# Design review: a minibinder for a thioesterase-like protein

An exposed strand edge poses a chemical problem: a binder must replace the water around its backbone with well-aligned hydrogen bonds. On this target, a fluoroacetyl-CoA-specific thioesterase-like domain-containing protein from leotiomyceta, such an edge lay beside a helix and loops that mixed small polar, hydrophobic and charged side chains.

Target sequence, possibly one domain of the protein: MSTSTNNSLELNSTRTAISSNAEIDQFPRVLATSRMVAFMEIAAARVLQPLLSPGQLSVGTSINVTHSAPTPVGAKVTAEAKYIGPKGKLYQFEVIAKDEAGEVGRGSHERAIVEIARLENGAKKSGASQ

Starting 63-residue binder: EFTIRVYIPGPEAAARRAERELLADGRRENRRARPVSLRRAEEVIDGVLNRVYAVQIEVPDPQ

Backbone model:
């Protein structure tokens, strides 16, 4: 199933995936917290992708979330990221994960845009885009 | 450096499982994830104050 309604917002994106546990603990047959966090980070990175110039990428700096409900392995999970605005040089996101029964986690996420390379000109310039 | 903080409103065992999962995923990606803390805390969930376990790990930048 496509979640087209969450993709109607210009500053919003989603990541839908199949629930899985971490491969180190097979006894509980529920979504691993680390997988939920990864889906949320991917959704947020997708929001920033159009803002990146050549030679830039985004990196996560923090995530603060509640994982409040289990999801059976094999069920569909959707992570949504909404851009909230800047805080200094960091980009702030609200992130929410849901399964078919409802919300399973939410919180905040921060990302930075970084320059991969700066090669020319010994003089420092503000704003590297030229 | 990436700081991960997760709040788990379940029993301590669920929080310890979450900690193991986060550390294992960091190691599998060839990054040396480190535990920071696992503490009792309070968090507002859906407008209601809940007792939770706060799990924090740090994942250093790749080198």
């Amino acid at each position: 199933m496509s979640t087209s309604t969450n993709n109607s917002l210009e500053l919003n994106s989603t990541r839908t995936a199949i629930s899985s546990n971490a491969e180190i603990d097979q006894f509980p047959r529920v979504l691993a917290t680390s997988r939920m966090v990864a889906f949320m980070e991917i959704a947020a990175a997708r929001v920033l992708q159009p803002l990146l110039s050549p030679g830039q990428l985004s990196v996560g700096t923090s995530i603060n979330v509640t994982h409040s409900a289990p999801t059976p392995v094999g069920a569909k999970v959707t992570a949504e990221a909404k851009y909230i605005g800047p805080k200094g040089k960091l980009y702030q996101f609200e992130v929410i994960a849901k399964d078919e029964a409802g919300e399973v986690g939410r919180g905040s996420h921060e990302r930075a845009i970084v320059e991969i390379a700066r090669l020319e000109n010994g003089a420092k310039k503000s704003g590297a885009s030229q | 450096e990436f700081t991960i903080r997760v709040y788990i409103p379940g029993p301590e065992a669920a929080a310890r499982r979450a900690e193991r999962e986060l550390l294992a995923d960091g190691r599998r990606e060839n990054r040396r994830a480190r535990p920071v803390s696992l503490r009792r805390a309070e968090e507002v969930i859906d407008g209601v104050l809940n007792r939770v376990y706060a799990v924090q790990i740090e994942v250093p930048d790749p080198q």

The binder's first strand paired with target residues Thr61 to His67, while its helix lay against target Thr33 and Ser34. Each design was made from and compared with the baseline, the best design up to that point. All structures and changes in binding were computed, not measured.

## Glu21 to Leu and Leu22 to Ser

In the binder helix, Glu21 became Leu and Leu22 became Ser. Glu21 had touched target Ala22 and Ala32 and hydrogen-bonded to the target's Thr33 backbone, while Leu22 rested on target Ser34. The design ranked far worse. No reliable complex emerged, and the effects of the two mutations could not be separated.

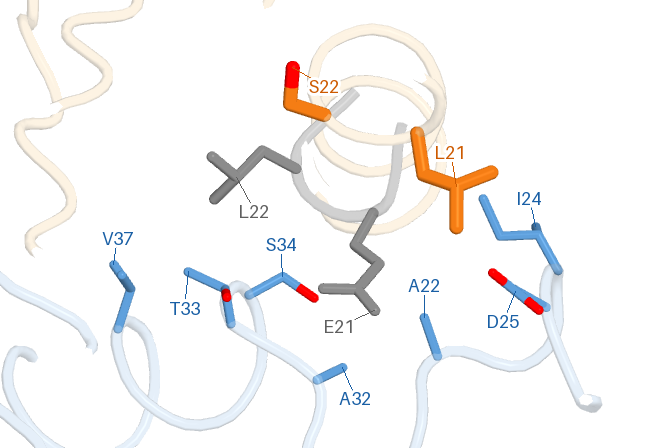
Glu21 to Leu and Leu22 to Ser, overlaid on the baseline pose, with old side chains gray, new ones orange and target residues, including Thr33 and Ser34, blue. In every panel, a dashed line is a polar contact in that particular model; the discussion ignores those that don't recur across predictions.

## Arg17 to Phe

Binder Arg17, a helix residue that grazed the target's Asp25, was changed to Phe. Predicted affinity fell sharply. The binder could not be placed with confidence, and so faint an original contact did not explain the loss.

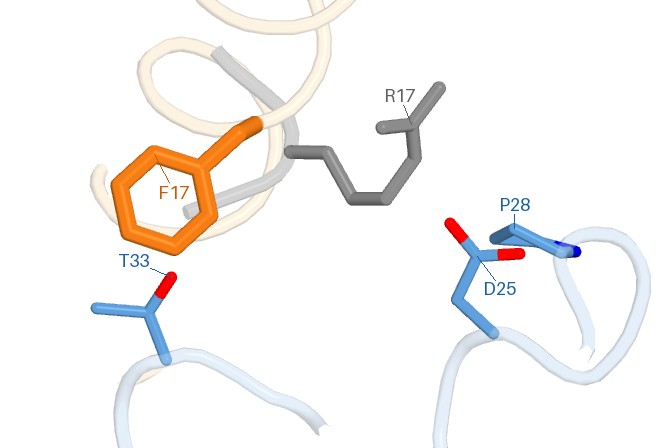
Arg17 to Phe, overlaid on the baseline pose near target Asp25, Pro28 and Thr33.

## Glu1 to Gln and Arg5 to Asn

Binder Glu1, brushing target Gly60 and Thr61, became Gln. Strand residue Arg5, which paired with the backbone of target Ile63 and Val65 and hydrogen-bonded to target Asn64, became Asn. This design ranked better and became the baseline. Both new residues kept the old contacts, while binder Thr3 lost its packing against target Ser62, so the contacts left the gain unexplained.

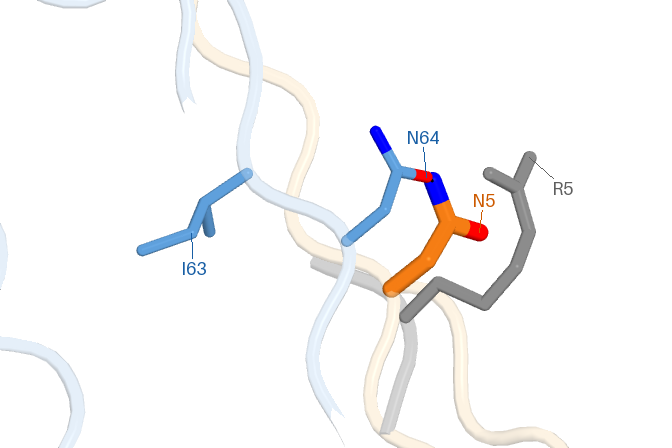
Arg5 to Asn beside target Ile63 and Asn64.

## Ile8 to Val

Binder Ile8, in the first strand and lightly touching target Thr33 and His67, was shortened to Val. The result was expected to be a much weaker binder. Val kept only the slight contact with target His67. The missing carbon may have supported the binder's own packing, since the interface changed little.

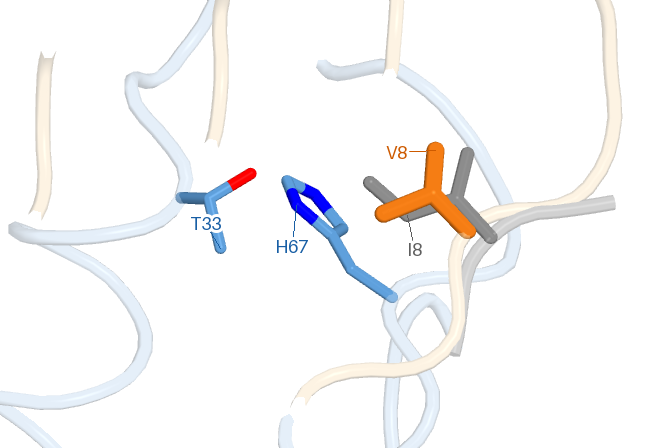
Ile8 to Val near target Thr33 and His67.

## Glu21 to Met

Met replaced binder Glu21, which lay against target Ala32 and hydrogen-bonded to the target's Thr33 backbone. The design scored far below the baseline, with no dependable binding pose. A carboxylate accepts backbone hydrogen bonds well, and neither Met nor the earlier Leu was likely to fill that role.

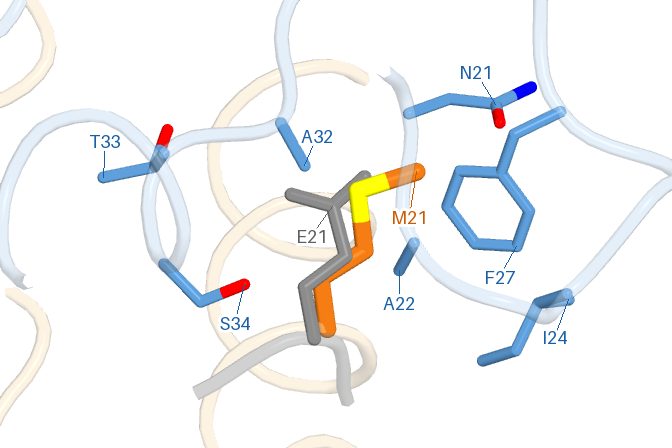
Glu21 to Met near target Ala32, Thr33 and Ser34.

## Leu22 to Lys

Binder Leu22, resting on target Ser34, was mutated to Lys. This was predicted to diminish binding greatly. The binder's placement became uncertain, possibly because a charge was costly to bury between the two helices.

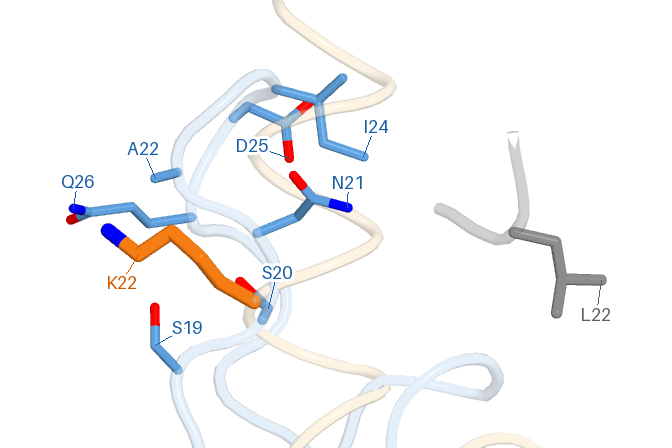
Leu22 to Lys, overlaid on the baseline pose with target Asn21, Ala22 and Ile24.

## Phe2 to Lys and Asp25 to Ile

Binder Phe2, nestled among target Glu41, Gly60 to Ile63 and His109, became Lys. Binder Asp25, which hydrogen-bonded from the helix to target Ser34 and formed a salt bridge with target Arg35, became Ile. Predicted affinity fell steeply. Lys2 formed a salt bridge with target Glu41 but lost target Ser62, Ile63 and His109, and Ile25 only skimmed target Ser34. The new charge pair apparently could not offset the combined losses.

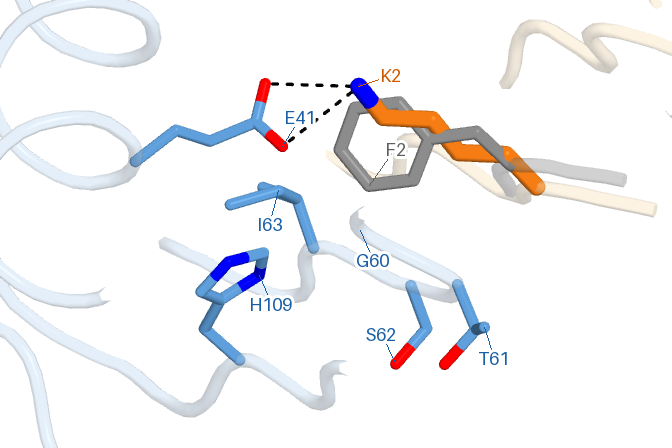
Phe2 to Lys among target Glu41, Gly60 to Ile63 and His109.

## Leu22 to Phe

Binder Leu22, still against target Ser34, was changed to Phe. The design scored above the baseline and replaced it. The ring reached target Thr33 and Val37 as well as Ser34. Binder Glu21 also gained a backbone hydrogen bond with target Ser34, and binder Asp25 settled against target Arg35. The larger hydrophobic side chain probably filled the space between the helices more completely.

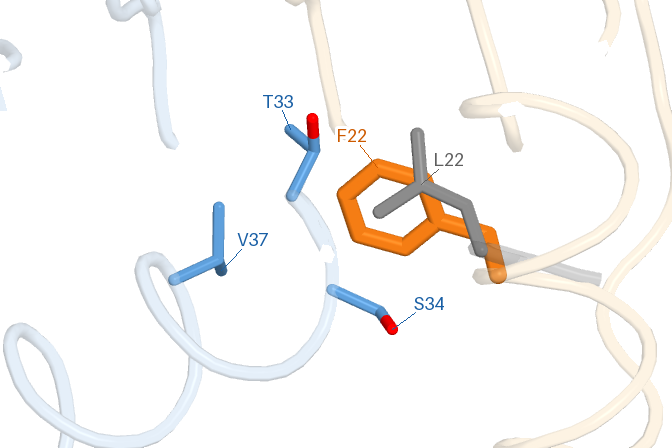
Leu22 to Phe beside target Thr33, Ser34 and Val37.

## Pro35 to Ala

In the binder's second strand, Pro35, which had no persistent target contact, became Ala. The design ranked much worse. Ala did not engage the target either, so the cause may have been indirect, with proline's rigid backbone helping to shape the binder.

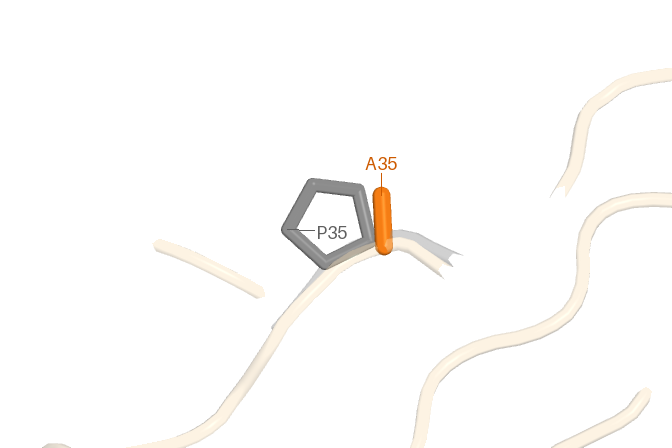
Pro35 to Ala, with no target residue close enough to show.

## Phe2 to Arg and Asp25 to Glu

Arg replaced binder Phe2, which sat between target Glu41, His109 and the strand edge, and Glu replaced binder Asp25, the partner of target Ser34 and Arg35. A far weaker binder was expected. Arg2 made a salt bridge with target Glu41 but lost the ring's packing. Glu25 touched target Ser34 without the former hydrogen bond or salt bridge, suggesting that length mattered as well as charge. Either mutation could have driven the decline.

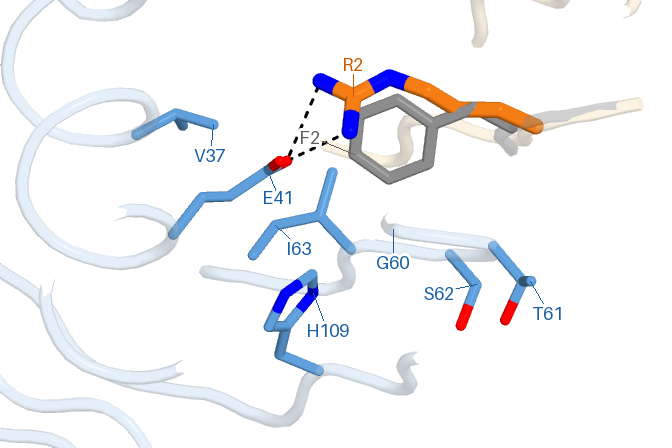
Phe2 to Arg near target Glu41, Ile63 and His109.

## Phe22 to Arg

Binder Phe22, covering target Thr33, Ser34 and Val37, was mutated to Arg. Predicted affinity dropped a long way, and no convincing complex was found. As with Lys, a charged side chain seemed poorly suited to this patch.

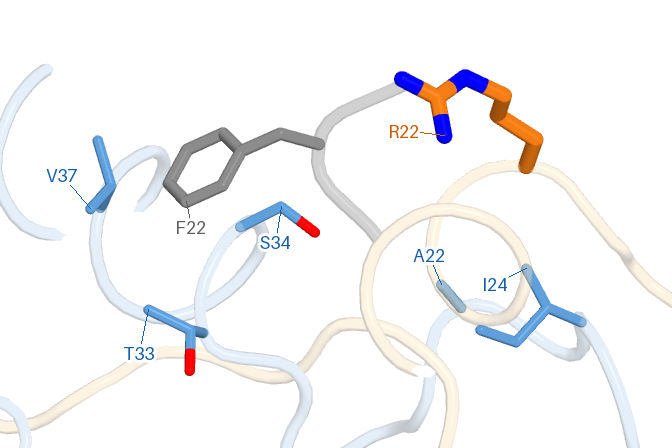
Phe22 to Arg, overlaid on the baseline pose near target Thr33, Ser34 and Val37.

## Ile4 to Val and Phe22 to His

Binder Ile4, a strand residue against target Ile63, became Val, while binder Phe22, over target Thr33, Ser34 and Val37, became His. The pair scored far below the baseline and left the pose unresolved. Val is smaller than Ile and His is more polar than Phe, so either might have weakened hydrophobic packing.

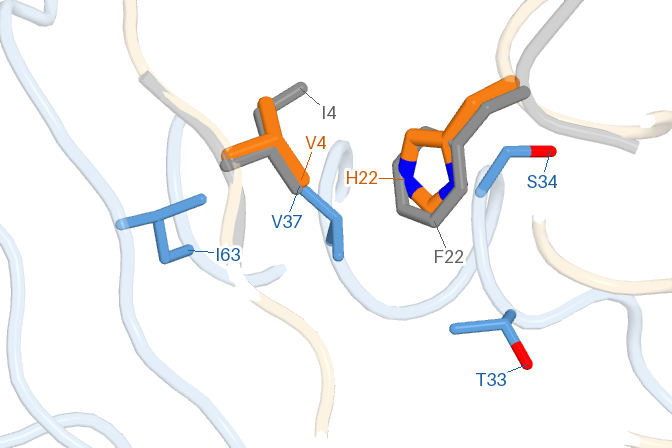
Phe22 to His and Ile4 to Val with target Thr33, Ser34, Val37 and Ile63.

## Val6 to Ile and Gln63 to Leu

Binder Val6, a strand residue touching target Thr33, became Ile, and the binder's terminal Gln63, without a lasting contact, became Leu. Predicted binding was essentially unchanged, and neither mutation was kept. Ile6 still met target Thr33 and Leu63 reached target Leu119, while binder Asp25 lost its packing against target Arg35. Position 6 appeared to tolerate slightly more bulk.

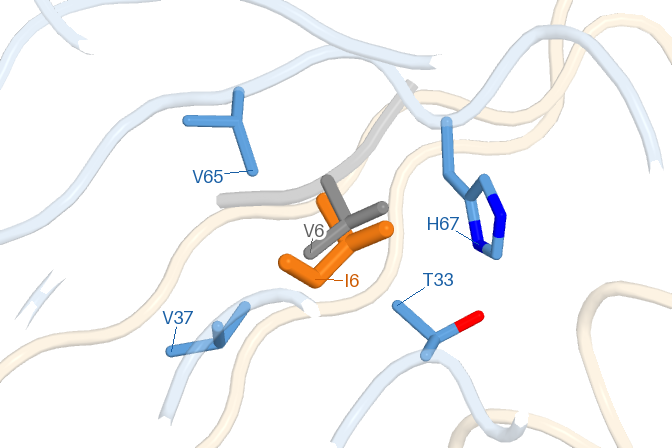
Val6 to Ile among target Thr33, Val37, Val65 and His67.

## Asp25 to Thr

Thr replaced binder Asp25, which held a hydrogen bond to target Ser34 and a salt bridge to target Arg35. The mutation was predicted to diminish binding severely. Thr25 scarcely reached target Ser34, and binder Glu21 lost its backbone hydrogen bond there. Consistent with the Ile and Glu designs, this suggested that a short, negative side chain best engaged both partners.

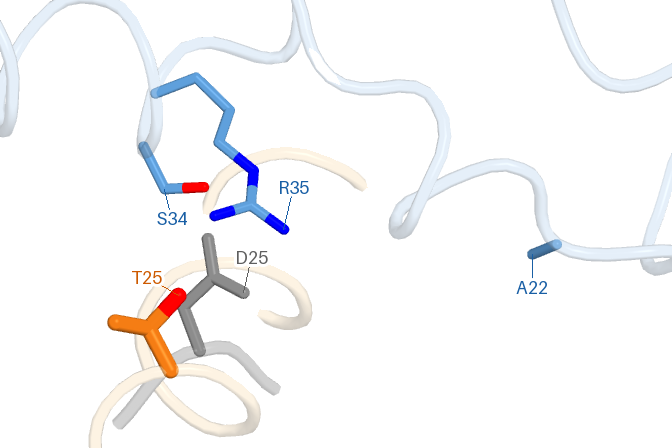
Asp25 to Thr near target Ala22, Ser34 and Arg35.

## Asn50 to Thr

Asn50, in the binder's third strand and without a regular target contact, was changed to Thr. Predicted affinity rose, and the mutation was carried forward. Thr50 also stayed off the target, although binder Tyr7 gained contact with target Asn64. Threonine favors strands and may have steadied the binder's sheet.

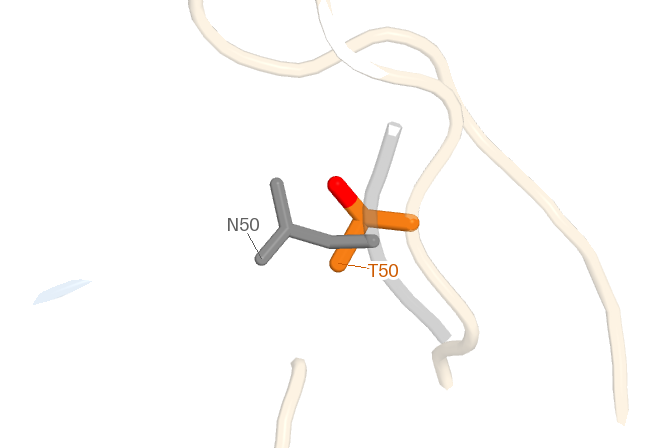
Asn50 to Thr, with no target residue near enough to draw.

## Arg17 to Phe and Gln63 to Asp

Binder Arg17, now resting on target Pro28, became Phe, and binder Gln63, brushing target Ala123, became Asp. The design ranked far worse and had no trustworthy pose. Phe17 alone had behaved similarly on an earlier baseline, making it the likelier cause.

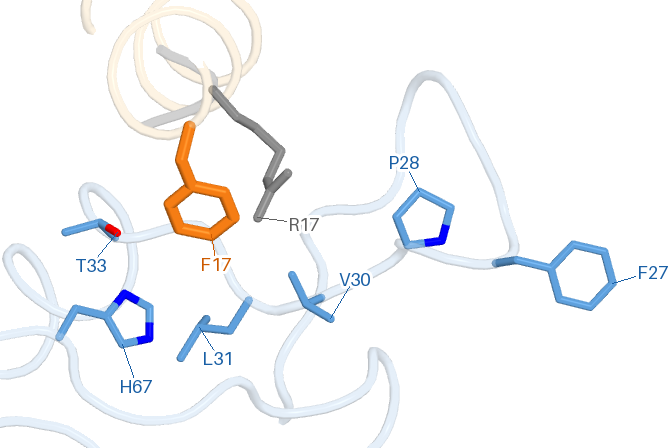
Arg17 to Phe near target Phe27, Pro28 and Thr33.

## Val6 to Asn

Binder Val6, against target Thr33, was mutated to Asn. This design scored far below the baseline, and its placement was uncertain. Given the apparent tolerance for Ile, the position probably needed a hydrophobic, strand-favoring side chain.

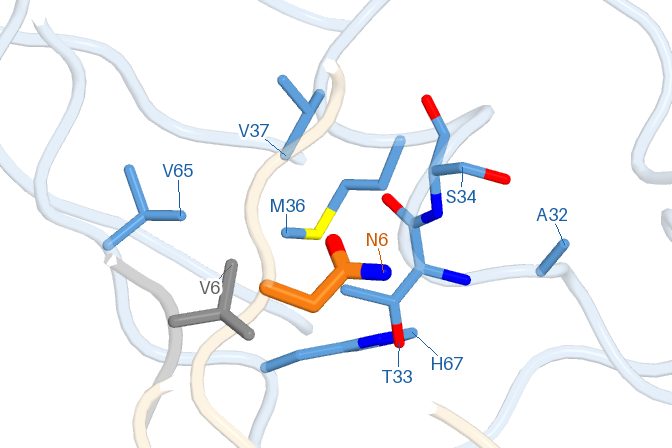
Val6 to Asn, overlaid on the baseline pose near target Thr33, Val37 and Val65.

## The final design and what the predictions favored

The best design combined Glu1 to Gln, Arg5 to Asn, Leu22 to Phe and Asn50 to Thr. It ranked far better than the start, with a confidently predicted interface.

Final sequence: QFTINVYIPGPEAAARRAEREFLADGRRENRRARPVSLRRAEEVIDGVLTRVYAVQIEVPDPQ

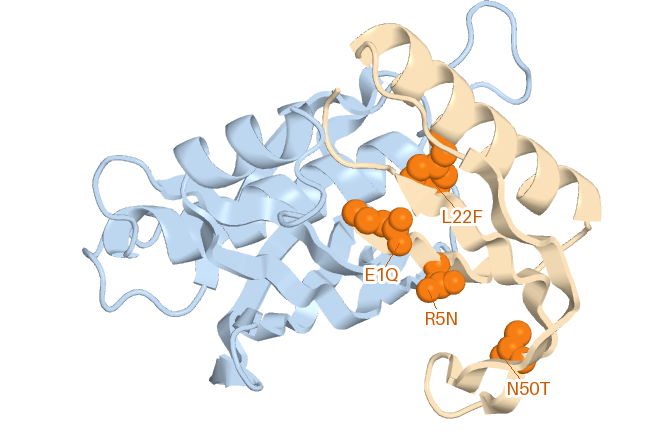
The final complex, with the target pale blue, the binder pale orange and side chains that differ from the start as orange spheres.

The predictions favored a binder that paired with the target's strand edge through the backbones of positions 3, 5 and 7. Hydrophobic binder side chains supported that pairing: Phe at 2, Ile at 4 and 8, and Val or Ile at 6, although positions 2 and 4 were never varied alone. On the binder helix, they favored Glu21 for the target's Thr33 backbone, Phe22 over target Thr33, Ser34 and Val37, and Asp25 for target Ser34 and Arg35. Elsewhere in the binder, they preferred Arg17, Pro35 and Thr50.

The predictions argued against charged or polar residues at binder position 22, Asn at 6, a shorter side chain at 8, and replacing either acid at 21 or 25. Designs that traded binder Phe2 for a salt bridge to target Glu41 were also disfavored.